User: The target is a Mor transcription activator family protein from Desulfovibrio, possibly just one domain of it: MYVSAAELNQVLGDFSARALLDKYGGARVYVPERPYTGHELEKLLGMHALAALCGEYGGMKIDLPRDAPVQVKKKNIIALLQQGESLCKIAMTLGVTRRYVQVVKASMRPQKTRQLKLF

The starting design is an 89-residue minibinder: SLVELYLKIGLELAREGERIFKKDPNNAREAMRYLKQAAFYFRQGRALAKKKGDYKNLAKYEKEMKRFRRLLRKVSNRVDELEEEEARQ

In silico complex, binder last:
Amino acid sequence: MYVSAAELNQVLGDFSARALLDKYGGARVYVPERPYTGHELEKLLGMHALAALCGEYGGMKIDLPRDAPVQVKKKNIIALLQQGESLCKIAMTLGVTRRYVQVVKASMRPQKTRQLKLF
Amino acid sequence: SLVELYLKIGLELAREGERIFKKDPNNAREAMRYLKQAAFYFRQGRALAKKKGDYKNLAKYEKEMKRFRRLLRKVSNRVDELEEEEARQ
């Protein structure tokens, strides 16, 4: 069963979902029926996060999205923007929404946009 | 209340997904689309009930989501089988 990054964020919170995707992004993972100490996922996420995962997907195989860490995606978005790539192409190339690319662009410190914003 | 509305929506979607699956398990992908939507509303309603301290509705959510998870597992297993069969063709 495919599980999106948004779904993982809803189930685990951003930090634990990020940790899971950093190690197992793009992989198929078996979620145990019940959480227990010593499981690889307990070691990675902690008992609270493993319990949440088991409550939602216990006894299932889940397919995790292939994602780069958010920091790497942001750096790559910035680099592509600096090279003049279109927002649409950046979004397609990096597997992100155009809206996220716009958010990243807006967070950059444009050096000359204030001077052209006259009218 | 909004807590109860989200539960009602989740249950209706889960029932439709179950109906599609029981009629023909080869439609497991279609059933899964309904179950994914149901799961979204169950999570939203449970989170809201928890935030409000609505323990009566929290207990109701936990009961229904346990039943739902059993259904979700069956449908997910059938989707996996269909994908494996198609990969062999």
């Amino acid at each position: 069963m495919y599980v999106s990054a948004a779904e993982l964020n809803q189930v685990l919170g951003d930090f634990s979902a990020r940790a899971l995707l950093d190690k197992y992004g793009g992989a198929r993972v078996y979620v145990p029926e019940r959480p227990y100490t010593g499981h690889e996922l307990e070691k990675l996420l902690g008992m609270h996060a493993l319990a949440a995962l088991c409550g939602e997907y216990g006894g299932m195989k889940i397919d995790l999205p292939r994602d780069a860490p958010v920091q790497v995606k942001k750096k790559n978005i910035i680099a592509l923007l600096q090279q003049g790539e279109s927002l649409c192409k950046i979004a397609m190339t990096l597997g992100v929404t155009r809206r996220y690319v716009q958010v990243v662009k807006a967070s950059m410190r444009p050096q000359k946009t204030r001077q052209l914003k006259l009218f | 209340s909004l807590v109860e509305l989200y539960l009602k929506i989740g249950l209706e979607l889960a029932r439709e997904g179950e109906r599609i699956f029981k009629k023909d398990p080869n439609n497991a992908r279609e059933a899964m689309r309904y179950l994914k939507q149901a799961a979204f509303y169950f999570r939203q309603g449970r989170a809201l009930a928890k935030k409000k301290g609505d323990y009566k509705n929290l207990a109701k959510y936990e009961k229904e989501m346990k039943r739902f998870r059993r259904l979700l597992r069956k449908v997910s297993n059938r989707v996996d089988e269909l994908e494996e069969e198609e990969a062999r063709q």

Where do they meet?

Model: The binder's second and third helices face the target's N-terminal M1 and Y2, helical E7, Q10, V11, G55 and E56, loop residues E33 and G58, and strand residues R28 and M60. All structures and binding effects here are computed, not measured in a laboratory.

User: Each round changes the parent, the best binder so far. What happens with M32E+K36F?

Model: Both residues sit in helix 2 against the target's M1. K36 also hydrogen-bonds to the target's Y2 backbone and forms a salt bridge with its E7. The variant comes out far behind in the prediction, with no reliable placement on the target. Phenylalanine cannot supply lysine's polar bonds, and glutamate probably suits the greasy M1 poorly, but either could be responsible.

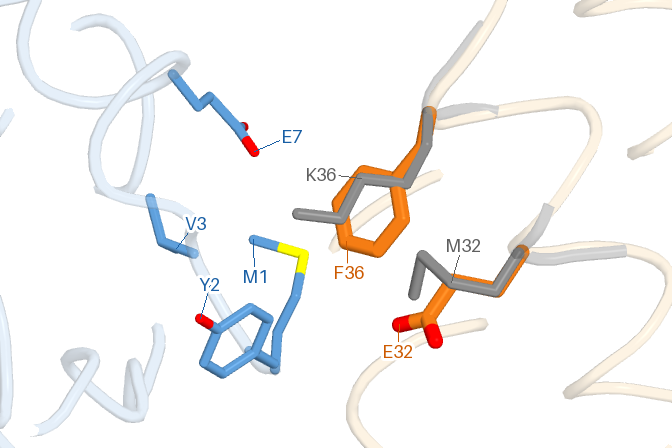
M32E+K36F near target M1, Y2, V3 and E7, with old side chains gray, new ones orange and target residues blue. Only one of the repeated predictions is pictured each time, with dashes for its possible hydrogen bonds; the description keeps to bonds found in a majority of the models.

User: What about L72G+E84R, in helix 3?

Model: L72 rests against the target's M1 and M60, while E84 has no lasting contact. Predicted binding is much weaker, and the binder's position becomes uncertain. Glycine may remove hydrophobic cover and loosen the helix, though the charge reversal at 84 could also matter.

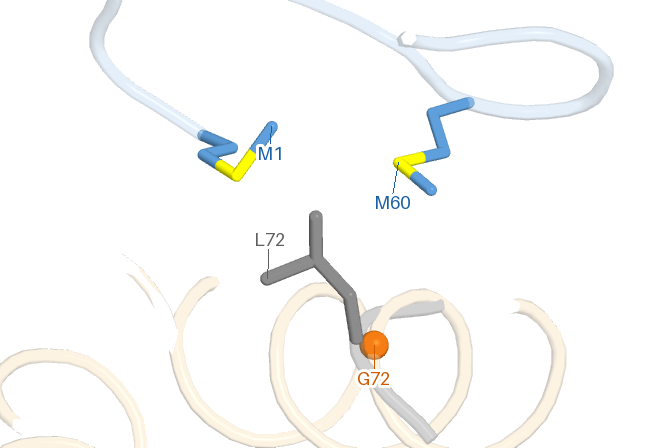
L72G beside target M1 and M60.

User: And Q44T?

Model: Q44, in helix 2, hydrogen-bonds to the target's Q10. This replacement is predicted to boost binding, so it enters the parent. Threonine keeps the bond, and the binder's R43 gains packing against the target's E56. A shorter, less flexible side chain may make the same bond at a smaller cost in lost motion.

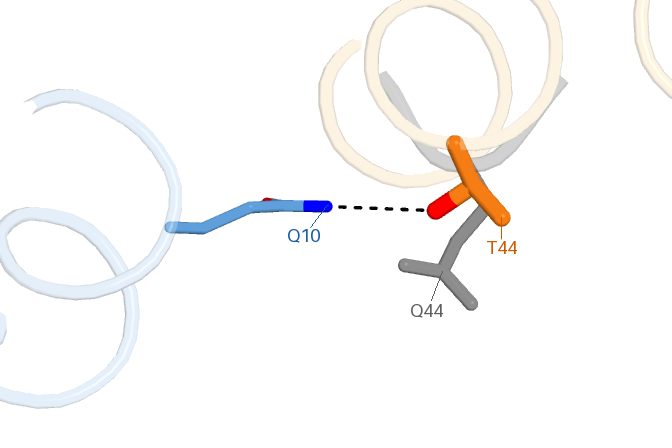
Q44T beside target Q10.

User: How does A39M+K50F+S76Y fare?

Model: A39 and K50, in helix 2, have no consistent target contact, and S76, in helix 3, touches the target's M1. The combination comes out ahead in the prediction and is carried forward.

Y76 lies against the target's M1 and M60 and hydrogen-bonds to its K61 backbone. M39 only grazes the target's E56, and F50 remains unengaged. The binder's F40 now covers the target's A6 and E7, and its backbone bonds to Q10. Meanwhile, binder R43 loses packing on target E7 and E56, and binder R46 loses its salt bridge to E56. Tyrosine's large ring and polar tip offer a plausible explanation, but its share is not isolated.

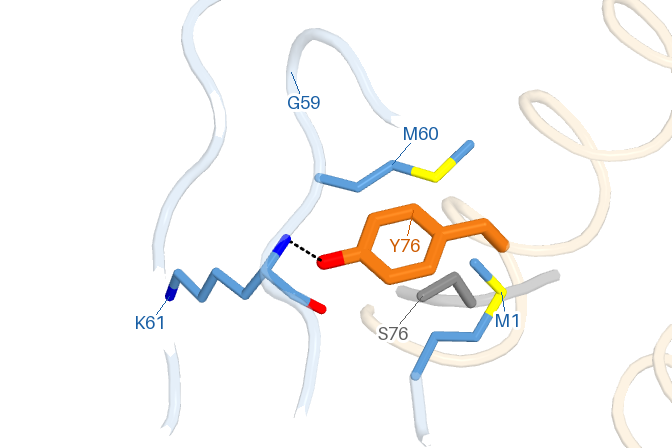
S76Y among target M1, G59, M60 and K61.

User: What does F40L+R69Q do?

Model: F40 lies over the target's A6, E7 and Q10. In this parent, R69 of helix 3 leans on the target's E56 and forms a salt bridge with it. The pair is expected to hurt badly, and no dependable complex emerges. Losing a broad ring, a positive charge or both could account for that.

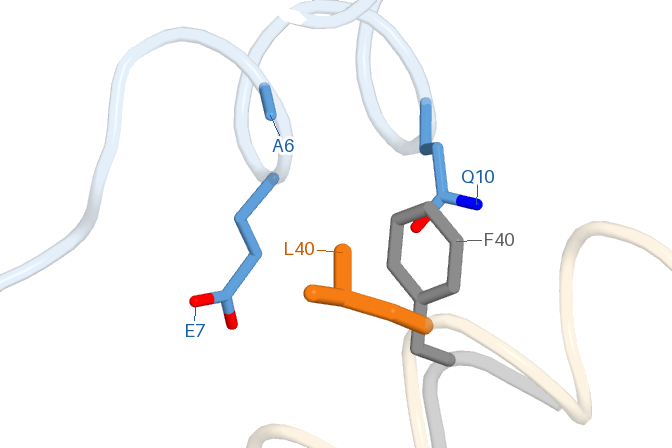
F40L near target A6, E7 and Q10.

User: And K36V+R73S?

Model: K36 engages the target's M1, Y2 and E7. R73, in helix 3, pairs with the target's E33, hydrogen-bonds to its G58 backbone and lies along its M60. Predicted binding drops sharply, leaving the arrangement unresolved. Both new side chains are short and uncharged, so they probably cannot serve those partners.

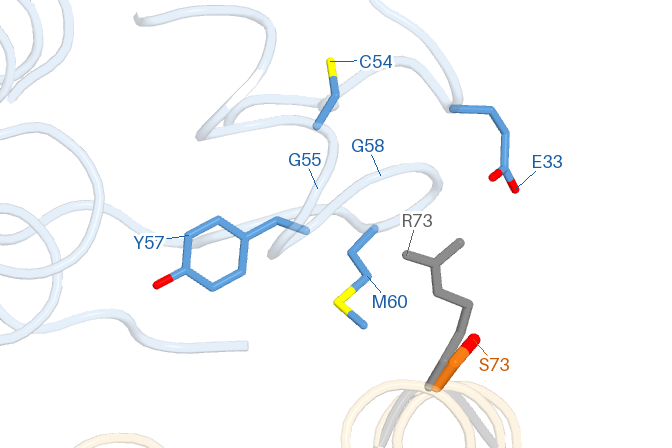
R73S near target E33, C54, G55, Y57, G58 and M60.

User: What is the prediction for M32Q+F40L+R73Q?

Model: M32 touches the target's M1, F40 covers its first helix, and R73 reaches its E33, G58 and M60. The set is predicted to be strongly deleterious, with no trustworthy fit. Glutamine can hydrogen-bond, but it lacks methionine's greasiness and arginine's charge. Those losses may compound the loss of the ring at 40.

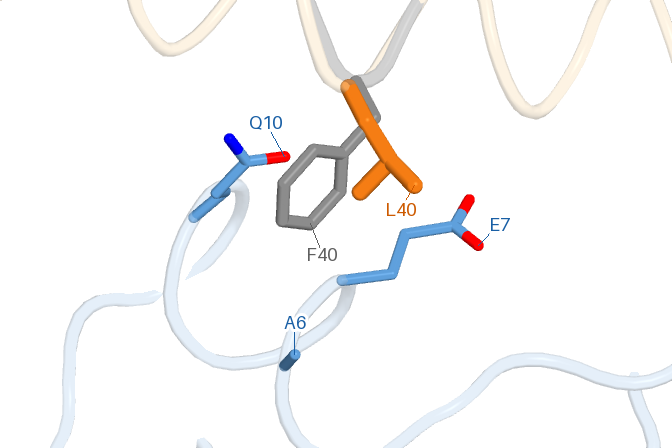
F40L beside target A6, E7 and Q10.

User: How about K36I+M39Y+R69Y?

Model: K36 and R69 form salt bridges with the target's E7 and E56, respectively, and M39 brushes E56. This variant falls far behind in the prediction and finds no clear docking position. Removing positive charges opposite the glutamates is a likely cause, though bulk at 39 might contribute.

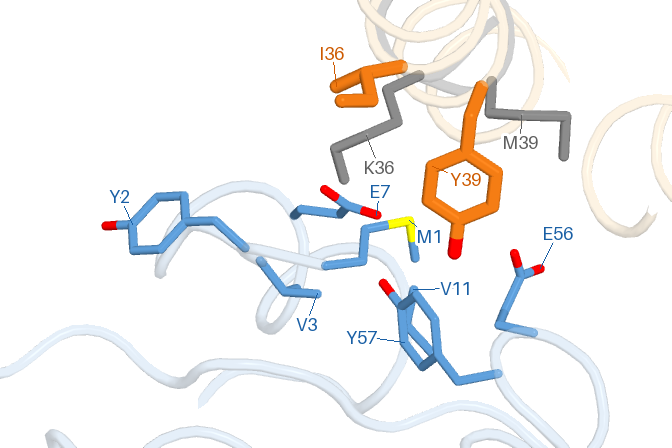
K36I+M39Y near target M1, Y2, V3, E7, V11, E56 and Y57.

User: What comes of F40K+R43K+Y76V?

Model: F40 covers the target's A6, E7 and Q10, and Y76 meets its M1, M60 and K61. R43, in helix 2, bridges the target's E7 and E56 while resting on its Q10 and V11. The replacements are predicted to diminish binding greatly, and the complex is poorly defined. Both aromatic rings are gone, and lysine may span the glutamates less well than arginine's forked tip.

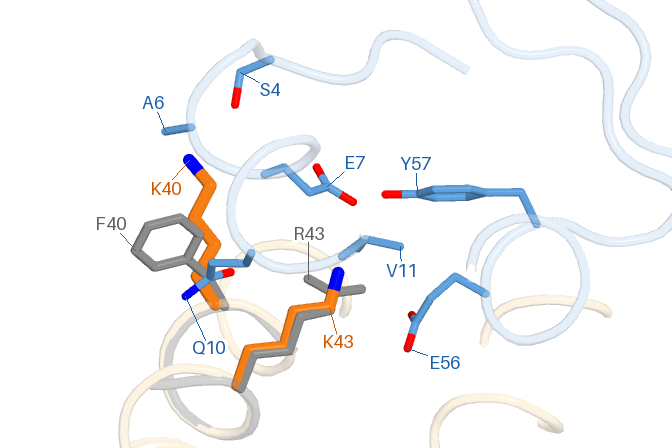
F40K+R43K near target S4, A6, E7, Q10, V11, E56 and Y57.

User: What about M32W alone?

Model: M32 nestles against the target's M1. With tryptophan, predicted binding is much weaker. W32 still touches M1, and the binder's V79 joins it, but the binder's K36 loses its packing there. The bulky ring may disturb the fit around M1, so more hydrophobic surface is not automatically useful.

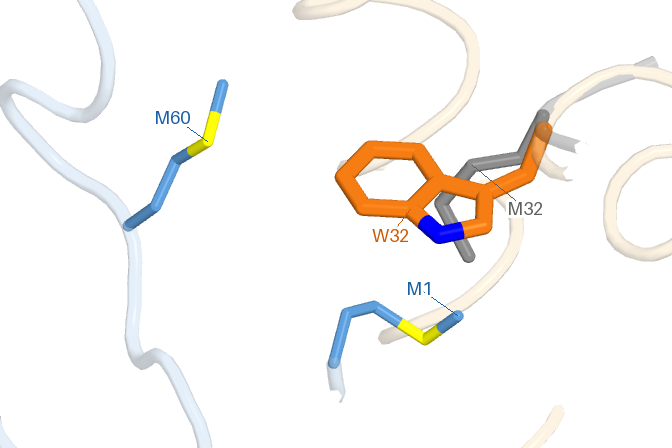
M32W beside target M1 and M60.

User: And R43Q+Y76R?

Model: R43 links the target's E7 and E56, while Y76 covers its M1 and M60 and bonds to its K61 backbone. The pair is expected to hurt severely, with no convincing binding geometry. Glutamine cannot form salt bridges, and arginine at 76 brings positive charge near the target's K61. Either could be costly.

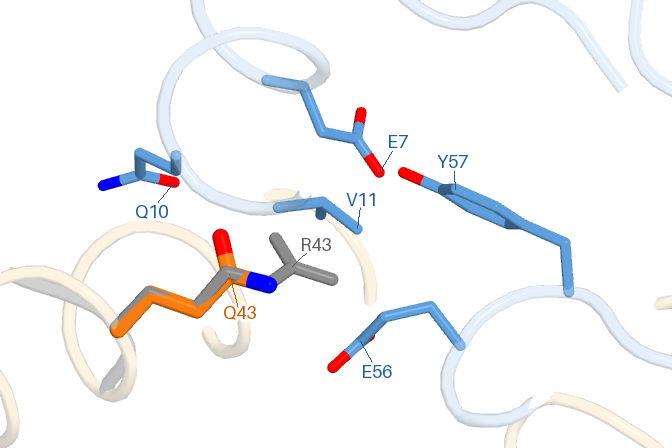
R43Q near target E7, Q10, V11, E56 and Y57.

User: How does F40M turn out?

Model: F40 presses on the target's A6, E7 and Q10, with a backbone hydrogen bond to Q10. Methionine comes out far behind in the prediction. It keeps all those interactions, so the contacts do not explain the drop. Perhaps a flat, rigid ring fits this helical surface better than an aliphatic chain.

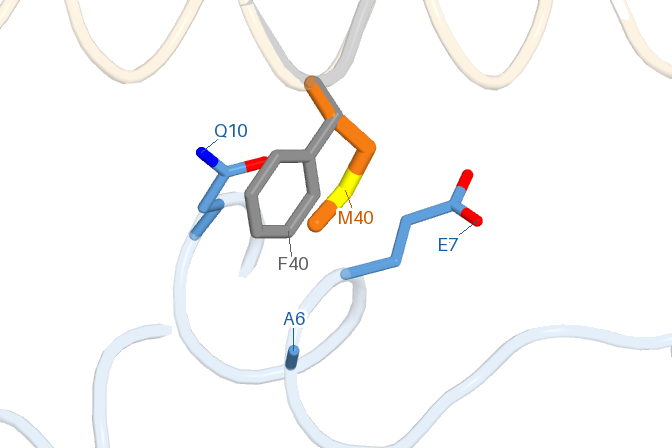
F40M against target A6, E7 and Q10.

User: What about F40L+R43S+R69E?

Model: F40 sits on the target's first helix, R43 pairs with its E7 and E56, and R69 also pairs with E56. Together the replacements are predicted to be highly deleterious, and the binder has no well-defined seat. Besides losing the ring and both arginines, it gains an acid that probably repels the target's E56.

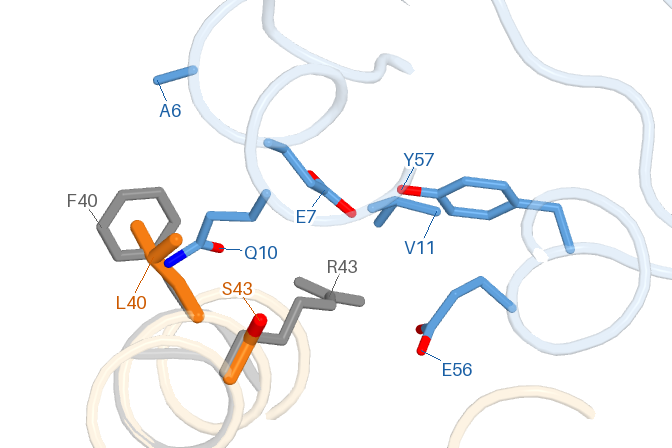
F40L+R43S near target A6, E7, Q10, V11, E56 and Y57.

User: And A14G+D80E?

Model: A14, in helix 1, has no persistent target contact. Neither does D80, in helix 3, although it paired with the target's R28 in the starting design. This pair is expected to help, and the parent takes both. E80 forms a salt bridge with R28, while G14 stays out of contact. Glutamate's extra methylene plausibly supplies the reach, though this round cannot separate the replacements.

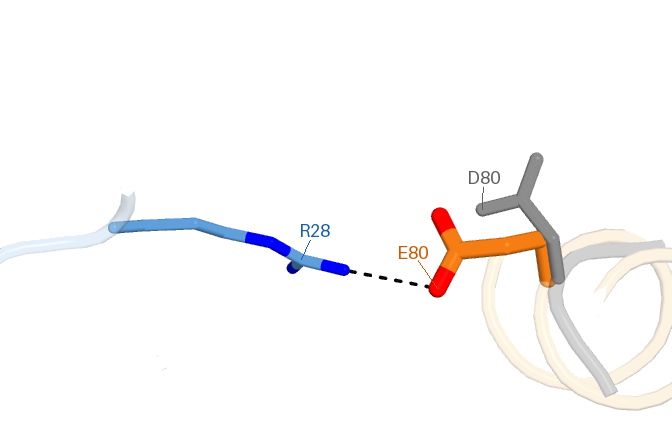
D80E beside target R28.

User: What does K36R do?

Model: K36 lies against the target's M1 and bonds to its Y2 backbone and E7. Arginine is predicted to diminish binding greatly. It makes the same contacts, which leaves the loss unexplained. Its larger tip may fit less comfortably, and positive charge alone appears insufficient.

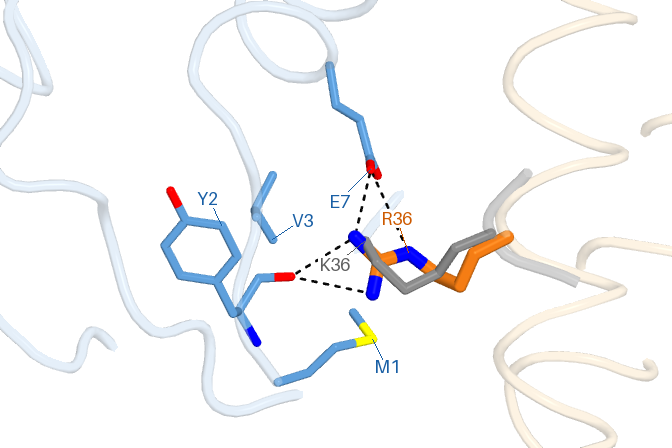
K36R among target M1, Y2, V3 and E7.

User: And K36H?

Model: The parent's lysine again starts with the target's M1, Y2 and E7 as partners. Predicted binding is far weaker with histidine. H36 touches M1 and E7 and hydrogen-bonds to E7, but the salt bridge and Y2 bond disappear. The binder's R73 gains bonds to the target's C54 and G55 backbones, apparently without compensating. With the arginine result, this suggests that lysine's slender shape and charged tip both matter.

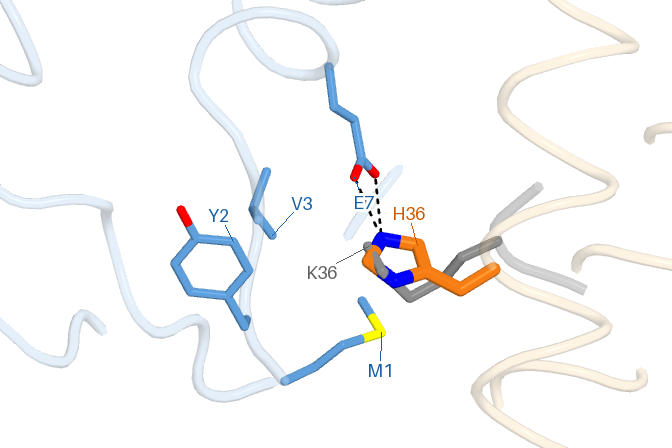
K36H among target M1, Y2, V3 and E7.

User: How about K36Y+L72I?

Model: K36 holds the target's M1, Y2 and E7, whereas L72 now only skims its M1. The variant lands far behind in the prediction, without a credible docked structure. Losing lysine is the likelier cause given the single replacements at 36, but isoleucine's effect is unknown.

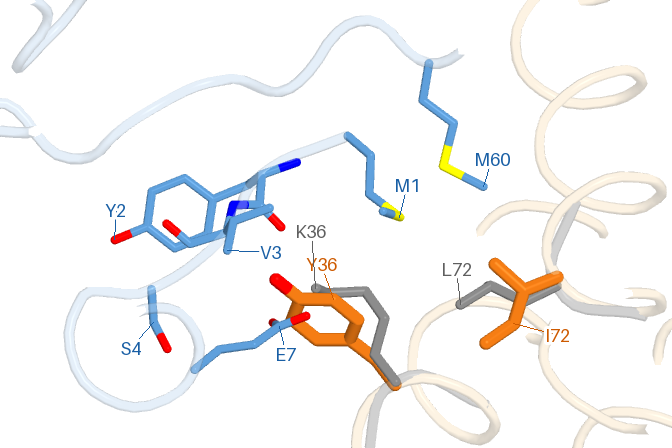
K36Y+L72I near target M1, Y2, V3, S4, E7 and M60.

User: What happens with E80D?

Model: E80 forms a salt bridge with the target's R28. Restoring aspartate is expected to hurt, so glutamate stays. D80 pairs with the target's K61 instead. Because G14 remains in place, this supports a benefit from glutamate itself, probably through better reach to R28.

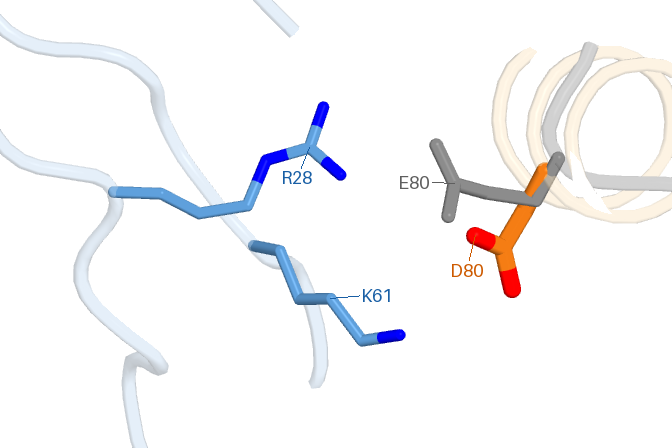
E80D near target R28 and K61.

User: Which design is best overall?

Model: The one carrying A14G+A39M+Q44T+K50F+S76Y+D80E comes out far ahead of the start in the prediction, with a confidently modelled interface.

Its sequence is: SLVELYLKIGLELGREGERIFKKDPNNAREAMRYLKQAMFYFRTGRALAFKKGDYKNLAKYEKEMKRFRRLLRKVYNRVEELEEEEARQ

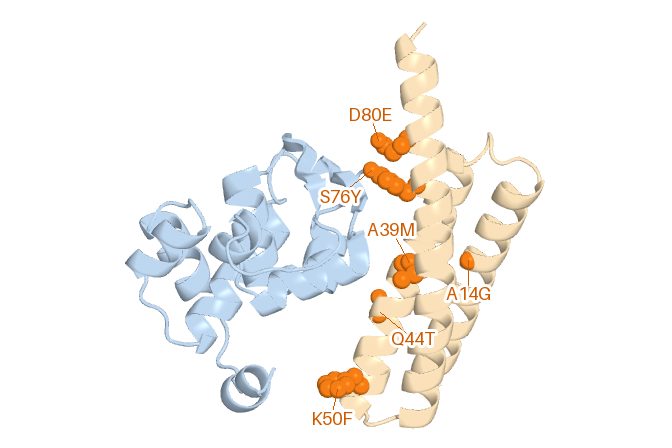
The final complex, with the target pale blue, the binder pale orange and side chains that differ from the start as orange spheres.

User: So what does this target want from a binder?

Model: The predictions favor positive side chains facing its glutamates: binder K36 at target E7, binder R43 between target E7 and E56, binder R69 at target E56, and binder R73 at target E33. Lysine specifically is preferred at 36. The case for the arginines is less direct, since they change only in combinations.

They also favor well-fitted hydrophobic cover, with binder M32 on target M1, binder F40 across target A6, E7 and Q10, and binder Y76 over target M1 and M60, bonding to the K61 backbone. A small polar threonine at 44 suits the target's Q10, and a long acid at 80 suits its R28. G14, M39 and F50 have no demonstrated benefit of their own.

The predictions argue against removing those positive charges, putting tryptophan at 32, giving up the ring at 40 or shortening the acid at 80. Even replacements that preserve the contacts, such as K36R and F40M, can greatly weaken predicted binding.